# Mutating a nanobody against FlgN

The target is flagellar protein FlgN from Oscillospiraceae.

Target sequence: MEQLFRSYLELLRSIVSNLERLTKLVHRKIEVAQTDDLEALHEILNEEQALALAFRGQEQKRLNLLQELGLSEVPLGQLAAYFPAEMKDAVRQTAAELTEQYRAYRNGAQVARGILEHNLREVDRVLAALNADSTGSSAPVPQAPSAKTDFRV

Starting nanobody, numbered sequentially along the chain: QVQLVESGGGLVQAGGSLRLSCAASGLTFSTYAMGWFRQAPGKEREFVAAISSDGSTKYADSVKGRFTISRDNSKNTQYLQMNSLKPEDTAVYYCAAADDAFALEMELPDYWGQGTQVTVSS

Computed backbone of the complex, before any changes:
Amino acid sequence: MEQLFRSYLELLRSIVSNLERLTKLVHRKIEVAQTDDLEALHEILNEEQALALAFRGQEQKRLNLLQELGLSEVPLGQLAAYFPAEMKDAVRQTAAELTEQYRAYRNGAQVARGILEHNLREVDRVLAALNADSTGSSAPVPQAPSAKTDFRV
Amino acid sequence: QVQLVESGGGLVQAGGSLRLSCAASGLTFSTYAMGWFRQAPGKEREFVAAISSDGSTKYADSVKGRFTISRDNSKNTQYLQMNSLKPEDTAVYYCAAADDAFALEMELPDYWGQGTQVTVSS
């Protein structure tokens, strides 16, 4: 039982460390997303995917430990009350650090998503304009233009 | 456009029950974590309950054992069954959604509803 509490605290510290790395990567993603450097963006997205997968694995371990402790329904901010007295301050401090790092990561990720979604809408708008310009580029079998005019649009 | 619309609030006597609903649109509901927060007059908004996409739940200590959160993915709706209501449960209740249940636990949902008033009289 006491070993499970220690394992949980160590896992929280490891999650904080991973979130710090994710937050730095997200800030780089925001910077690169404002450029046309698609190769740099691709590399950042690959690294982010690897870190996000590691974070999901850490989160699953965290939930499994809470289940073993019988604390699955207790939110992170209230967990310290259930820990041994000598660990309460460390758990409370680490949970606060995790919360702050998660907020930083989440806020940055939301900004980055907004930039990328905007860029995708611009690409879609350009593609729609090109398809409207080339009426019939994927159209039915072409016939001779009626009246030989190009004012159909 | 994501929209969260709460319903089921109202006035109820202490010891009574209410069931809140939140209908969601504009998102892939089955992949989102859903939750409830509340804000009493003059107090900060606080976490009440959350349900992840896999059905796992978490509750604030103040409502544990009295409130039950649930979801029906076929109706894109989550519910909060509130039993044994007390005057201190009086608040505006907000539906919230996030693509990660951890985000709700950290009080950082992606989307909020407009809120529904719950008033518990003595």
């Amino acid at each position: 039982m006491e070993q499970l509490f220690r394992s949980y605290l160590e896992l929280l510290r490891s999650i904080v460390s991973n979130l710090e790395r994710l937050t730095k990567l997200v800030h780089r993603k925001i910077e690169v997303a404002q450029t046309d450097d698609l190769e740099a963006l691709h590399e950042i997205l690959n690294e982010e995917q690897a870190l996000a997968l590691a974070f999901r694995g850490q989160e699953q371990k965290r939930l499994n430990l809470l289940q073993e402790l019988g604390l699955s329904e207790v939110p992170l901010g209230q967990l310290a009350a259930y820990f041994p007295a000598e660990m309460k301050d460390a758990v409370r401090q680490t949970a606060a650090e995790l919360t702050e790092q998660y907020r930083a990561y989440r806020n940055g990720a939301q900004v980055a998503r907004g930039i990328l979604e905007h860029n995708l809408r611009e690409v879609d708008r350009v593609l729609a304009a090109l398809n409207a310009d080339s009426t019939g580029s994927s159209a039915p079998v072409p016939q001779a233009p009626s009246a030989k005019t190009d004012f159909r649009v | 456009q994501v929209q969260l619309v709460e319903s089921g609030g109202g006035l109820v006597q202490a010891g009574g029950s209410l069931r809140l609903s939140c209908a969601a649109s504009g998102l892939t509901f089955s992949t989102y974590a859903m939750g409830w927060f509340r804000q009493a007059p003059g107090k900060e908004r606080e976490f009440v309950a959350a349900i992840s996409s896999d059905g796992s739940t978490k509750y604030a200590d103040s409502v544990k054992g009295r409130f039950t959160i649930s979801r029906d993915n076929s109706k894109n709706t989550q519910y909060l069954q509130m039993n044994s209501l007390k005057p201190e449960d009086t608040a505006v209740y907000y539906c919230a959604a996030a693509d990660d249940a951890f985000a709700l636990e950290m009080e950082l949902p992606d989307y909020w509803g407009q809120g529904t008033q719950v008033t518990v009289s003595s």

All structures and binding changes here are computed predictions, not measurements.

## p.Phe102Pro + p.Glu105Leu

Problem: In the binder's CDR3 loop, Phe102 nestles against target Phe55, Glu59, Arg62, Leu98 and Tyr102. Binder Glu105, though near target Glu59, salt-bridges Arg62, touches Pro75 and hydrogen-bonds to Leu76's backbone. How does p.Phe102Pro + p.Glu105Leu affect the bound state?

Solution: It is predicted to be destabilised, so the starting design remains the incumbent. No reliable pose emerges, plausibly because aromatic packing and polar anchoring disappear together.

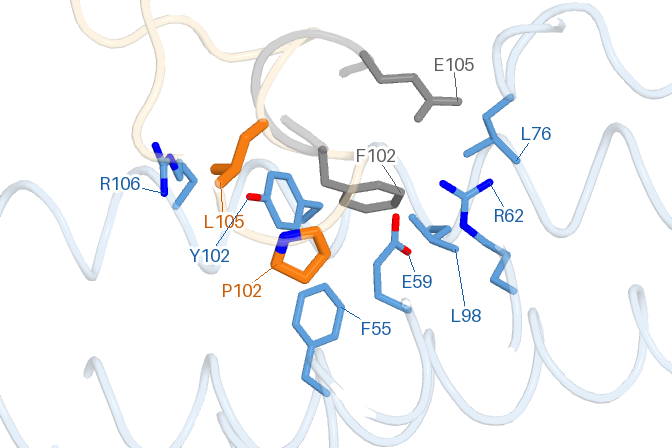
p.Phe102Pro + p.Glu105Leu overlaid on the earlier pose, with old side chains gray, new ones orange and target residues, including Phe55 and Arg62, blue. Only one of the repeated predictions is pictured each time, with dashes for its possible hydrogen bonds; some don't hold up in repeat predictions, and the text doesn't count them.

## p.Asp99Asn + p.Glu105Gly

Problem: CDR3 residues Asp99 and Glu105 form salt bridges with target Arg106 and Arg62, respectively. What happens to binding with p.Asp99Asn + p.Glu105Gly?

Solution: It is expected to go down. The mutant's placement is uncertain; removing both charges may cost attraction, and glycine may loosen the loop.

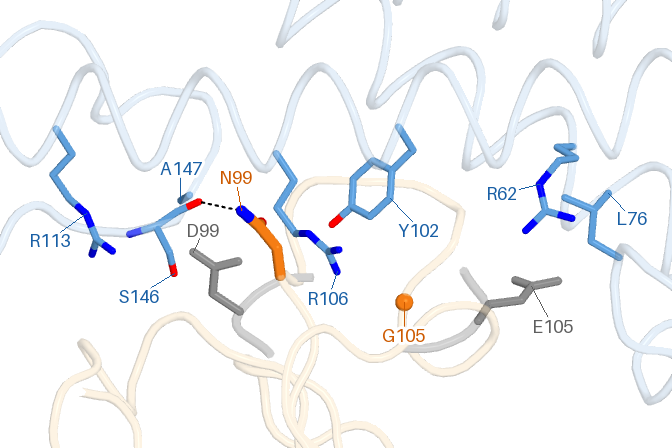
p.Asp99Asn + p.Glu105Gly with target Arg62, Leu76 and Arg106.

## p.Asp100Tyr + p.Leu108Trp

Problem: In CDR3, Asp100 hydrogen-bonds to target Tyr102, while Leu108 rests against target Tyr102 and Arg103. Assume p.Asp100Tyr + p.Leu108Trp is introduced. Is binding predicted to drop?

Solution: Yes, it is predicted to drop. There is no dependable pose, but two bulky rings may crowd target Tyr102.

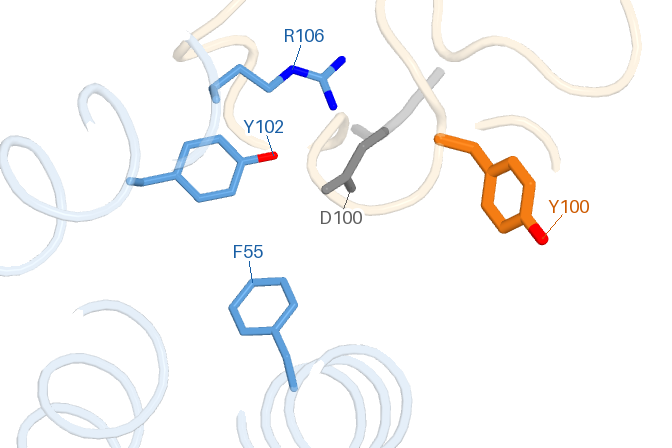
p.Asp100Tyr overlaid on the earlier pose, with target Phe55, Tyr102 and Arg106.

## p.Ala103Arg + p.Met106Phe

Problem: CDR3 residues Ala103 and Met106 both touch target Tyr102, and the methionine also reaches Leu76 and Thr99. How does predicted affinity change with p.Ala103Arg + p.Met106Phe?

Solution: Predicted affinity falls. The new contacts are unresolved, though a long arginine and a rigid ring may need more room than this surface offers.

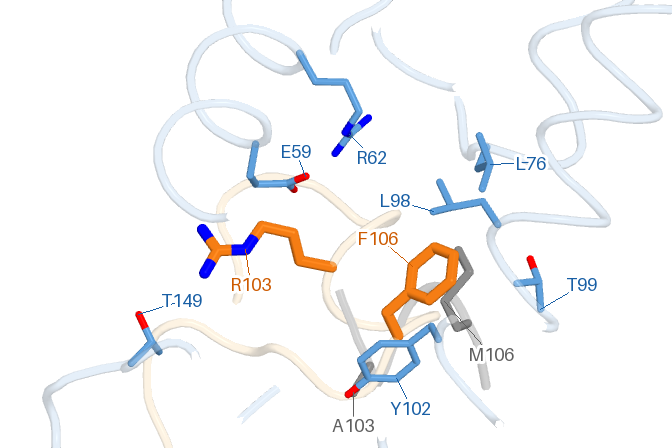
p.Ala103Arg + p.Met106Phe with target Leu76, Thr99 and Tyr102.

## p.Lys58Tyr + p.Glu105Met

Problem: In CDR2, Lys58 hydrogen-bonds to target Ser72's backbone and lies against Glu73. Binder Glu105 holds target Arg62 and Leu76. Would you keep p.Lys58Tyr + p.Glu105Met or drop it?

Solution: Drop it; modelled binding suffers. No clear pose forms, perhaps partly because methionine cannot replace glutamate's salt bridge.

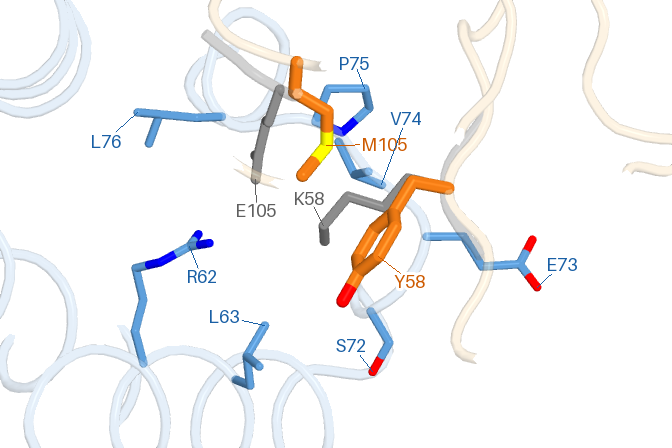
p.Lys58Tyr + p.Glu105Met overlaid on the earlier pose, with target Arg62, Ser72 and Glu73.

## p.Asp99Trp

Problem: Binder Asp99 pairs its charge with target Arg106. How would you characterise the impact of p.Asp99Trp on the bound state?

Solution: It is predicted to be greatly stabilised, and this mutant becomes the incumbent. Trp99 trades the salt bridge for packing against target Arg152. Binder Thr57 gains a hydrogen bond to target Glu73, binder Met106 reaches target Leu98, and binder Phe102 exchanges target Tyr102 for Leu76. The benefit may come from these wider adjustments as much as from the ring.

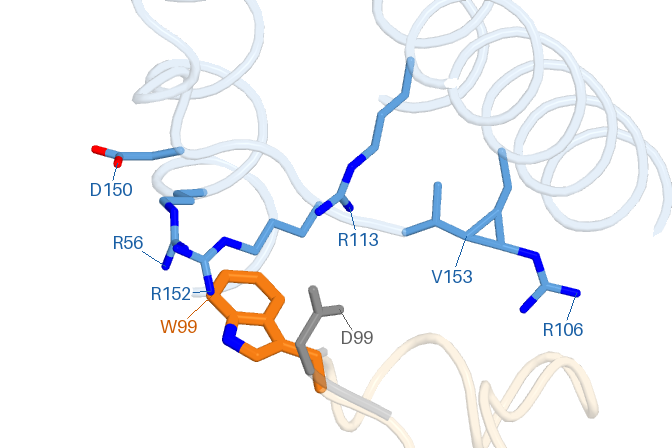
p.Asp99Trp with target Arg106 and Arg152.

## p.Met106Phe + p.Pro109Asp

Problem: In CDR3, Met106 now touches target Leu98, Thr99 and Tyr102, while Pro109's backbone hydrogen-bonds to target Arg106. What happens to binding with p.Met106Phe + p.Pro109Asp?

Solution: It is expected to go down sharply. The pose is unreliable; phenylalanine may fit poorly, or losing proline may relax a useful loop shape.

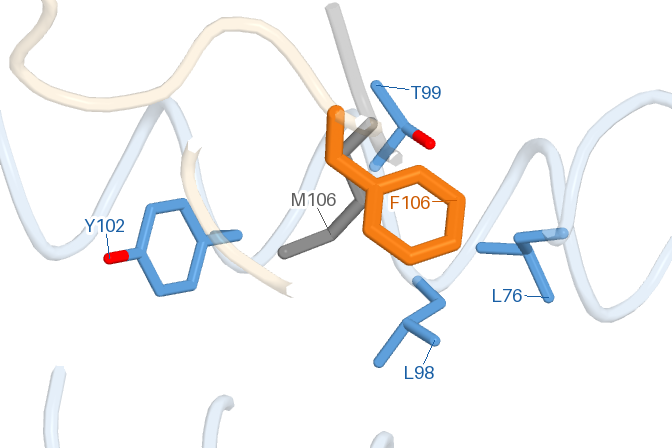
p.Met106Phe overlaid on the earlier pose, with target Leu98, Thr99 and Tyr102.

## p.Lys58Phe

Problem: Binder Lys58 touches target Glu73 and donates a hydrogen bond to Ser72's backbone. With p.Lys58Phe, is binding predicted to drop?

Solution: Yes, a steep drop is predicted. Phe58 contacts target Leu63 and Glu73 but loses the hydrogen bond. Nonpolar packing apparently cannot replace a positively charged donor beside this acidic target loop.

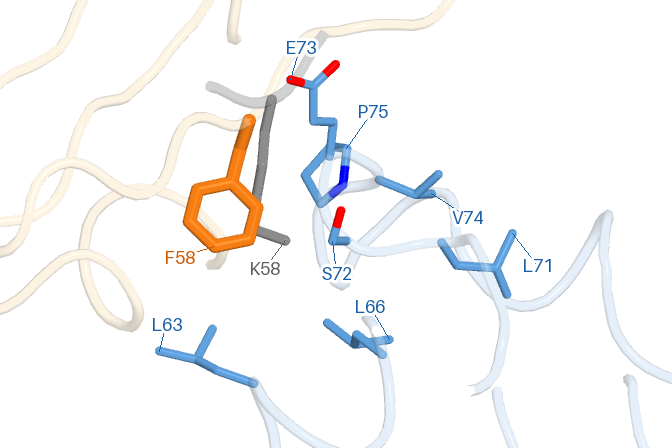
p.Lys58Phe with target Leu63, Ser72 and Glu73.

## p.Leu108Val

Problem: Binder Leu108 leans on target Arg103, and its backbone hydrogen-bonds to Arg106. What change in predicted affinity follows p.Leu108Val?

Solution: Predicted affinity falls greatly, with no trustworthy pose. Valine is shorter and branches nearer the backbone, so it may miss Arg103 or distort the loop.

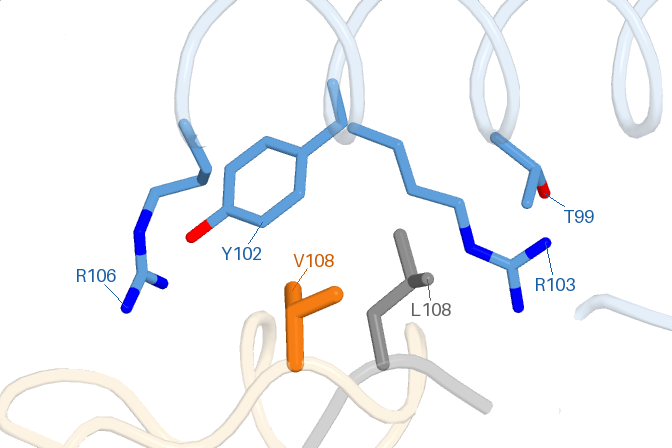
p.Leu108Val with target Tyr102, Arg103 and Arg106.

## p.Phe102Tyr + p.Leu108Val

Problem: Binder Phe102 sits among target Phe55, Glu59, Arg62, Leu76 and Leu98, while binder Leu108 engages target Arg103 and Arg106. Is p.Phe102Tyr + p.Leu108Val worth keeping?

Solution: Drop it; computed binding suffers badly, and the placement is uncertain. The valine mutation is damaging alone, so tyrosine's contribution cannot be judged.

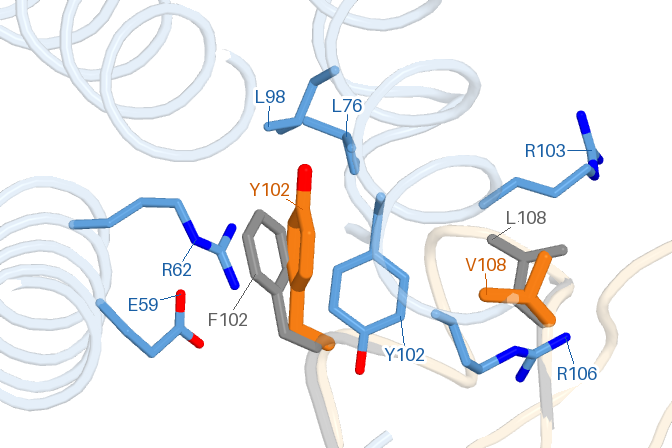
p.Phe102Tyr + p.Leu108Val overlaid on the earlier pose, with target Leu76, Leu98 and Arg103.

## p.Phe102Tyr + p.Asp110Glu

Problem: Binder Phe102 occupies that same partly hydrophobic pocket, and Asp110 in CDR3 salt-bridges target Arg106. How does p.Phe102Tyr + p.Asp110Glu affect the bound state?

Solution: It is predicted to be strongly destabilised. No convincing pose emerges. Burying tyrosine's hydroxyl could be costly, although this mutant alone cannot separate the two mutations.

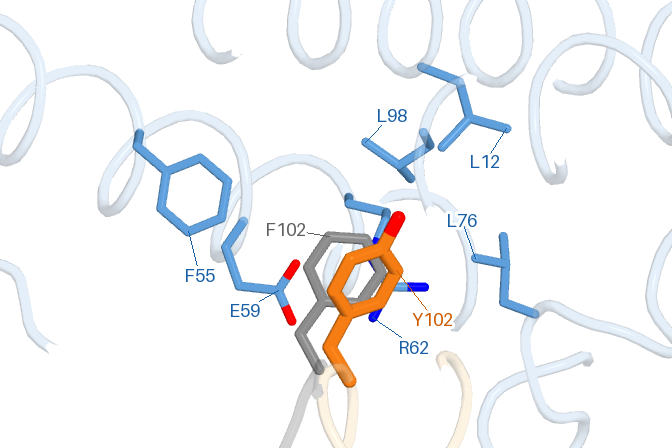
p.Phe102Tyr overlaid on the earlier pose, with target Phe55, Leu76 and Leu98.

## p.Met106Leu + p.Asp110Glu

Problem: Binder Met106 lies against target Leu98, Thr99 and Tyr102, while binder Asp110 pairs with target Arg106. What happens to binding with p.Met106Leu + p.Asp110Glu?

Solution: It is expected to go up, making this mutant the incumbent. Leu106 keeps methionine's partners, while Glu110 only grazes target Arg106. Less flexible leucine may fill the site at a smaller entropic cost, though neither mutation is tested alone. Glu110 being tolerated here casts suspicion on the previous mutant's tyrosine.

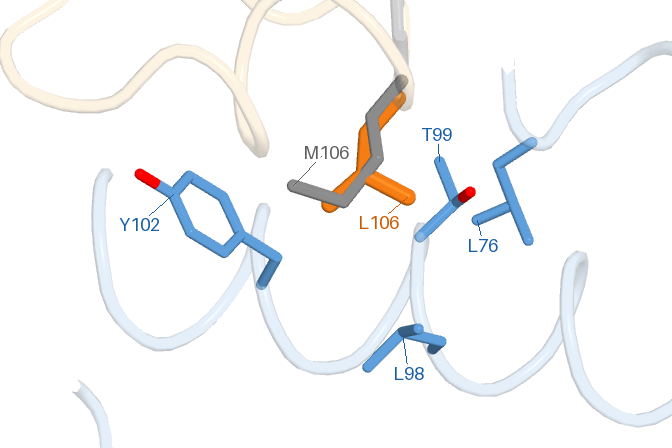
p.Met106Leu with target Leu98, Thr99 and Tyr102.

## p.Ser53Trp

Problem: Ser53 in CDR2 has no lasting contact with the target. Assuming p.Ser53Trp is introduced, is binding predicted to drop?

Solution: Yes, it is predicted to drop heavily. The pose is uncertain, and contacts do not explain the loss. Tryptophan's bulk might disturb neighbouring binder loops.

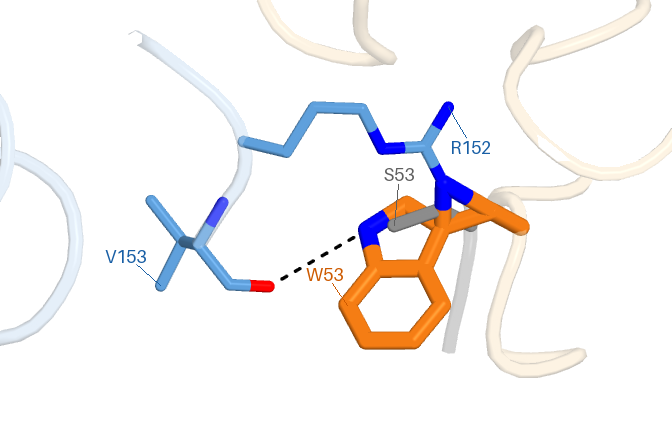
p.Ser53Trp with target Arg152 and Val153.

## p.Trp99Glu

Problem: In the incumbent, binder Trp99 now rests against target Phe151. How does predicted affinity respond to p.Trp99Glu?

Solution: Predicted affinity rises, and this mutant becomes the incumbent. Glu99 has no persistent target partner. Binder Lys64 gains contact with target Glu73, while binder Glu105 loses target Pro75. These contacts do not clearly explain the gain, but the result suggests that tryptophan's earlier benefit owes more to replacing aspartate than to aromatic packing.

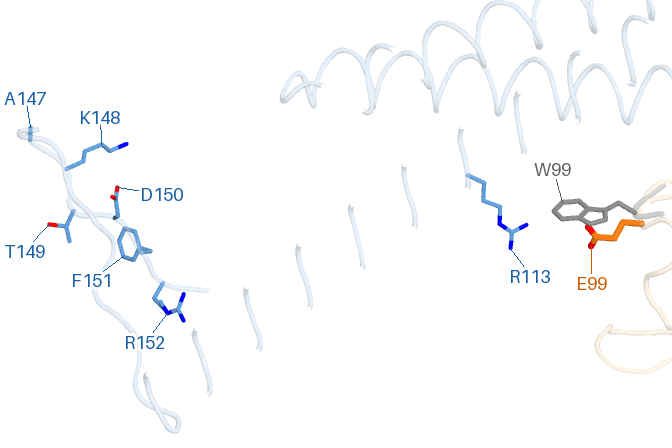
p.Trp99Glu with target Arg113, Phe151 and Arg152.

## p.Asp100Lys

Problem: Binder Asp100 hydrogen-bonds to target Tyr102 but sits near the similarly charged target Glu59. Would you keep p.Asp100Lys or drop it?

Solution: Drop it; predicted binding suffers severely. Lys100 finds no stable partner, the pose shifts, and binder Phe102 loses target Leu76. The hydrogen bond probably matters more than relieving the repulsion.

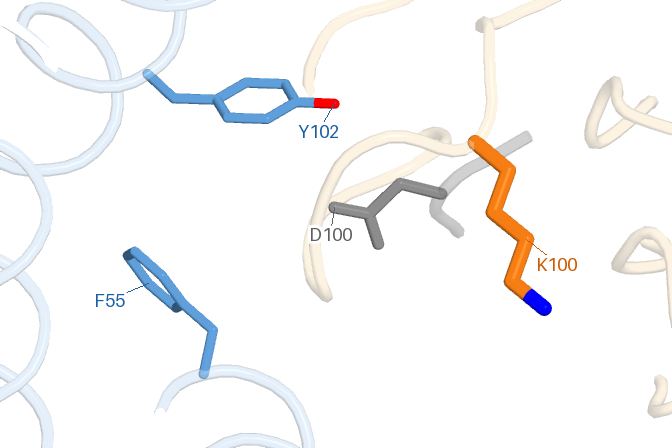
p.Asp100Lys with target Phe55 and Tyr102.

## What FlgN wants from a binder

The best design carries p.Asp99Glu + p.Met106Leu + p.Asp110Glu relative to the start. It is predicted to bind far better, with a confidently modelled interface.

Final sequence: QVQLVESGGGLVQAGGSLRLSCAASGLTFSTYAMGWFRQAPGKEREFVAAISSDGSTKYADSVKGRFTISRDNSKNTQYLQMNSLKPEDTAVYYCAAAEDAFALELELPEYWGQGTQVTVSS

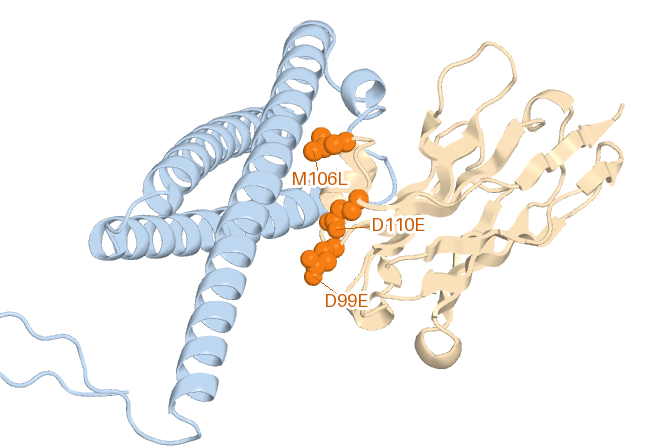
The final complex, with the target pale blue, the binder pale orange and side chains that differ from the start as orange spheres.

The predictions favour a CDR3 that lays closely fitted nonpolar side chains on the target's helices. Binder Phe102 sits among target Phe55, Leu76 and Leu98, while binder Ala103, Leu106 and Leu108 gather around target Tyr102.

They also favour keeping polar anchors: binder Asp100 to target Tyr102, binder Glu105 to target Arg62 and Leu76's backbone, and binder Lys58 to the backbone of target Ser72 and Val74. Binder Thr57, Tyr59 and Lys64 hold that same target loop at Glu73. At binder position 99, glutamate or tryptophan fares better than aspartate, despite the lost salt bridge.

On the binder, the predictions argue against aromatic bulk at 53 or 58, lysine at 100 and valine at 108. Less certainly, because the evidence comes from paired mutations, they discourage replacing Phe102, removing Glu105's charge or placing phenylalanine at 106.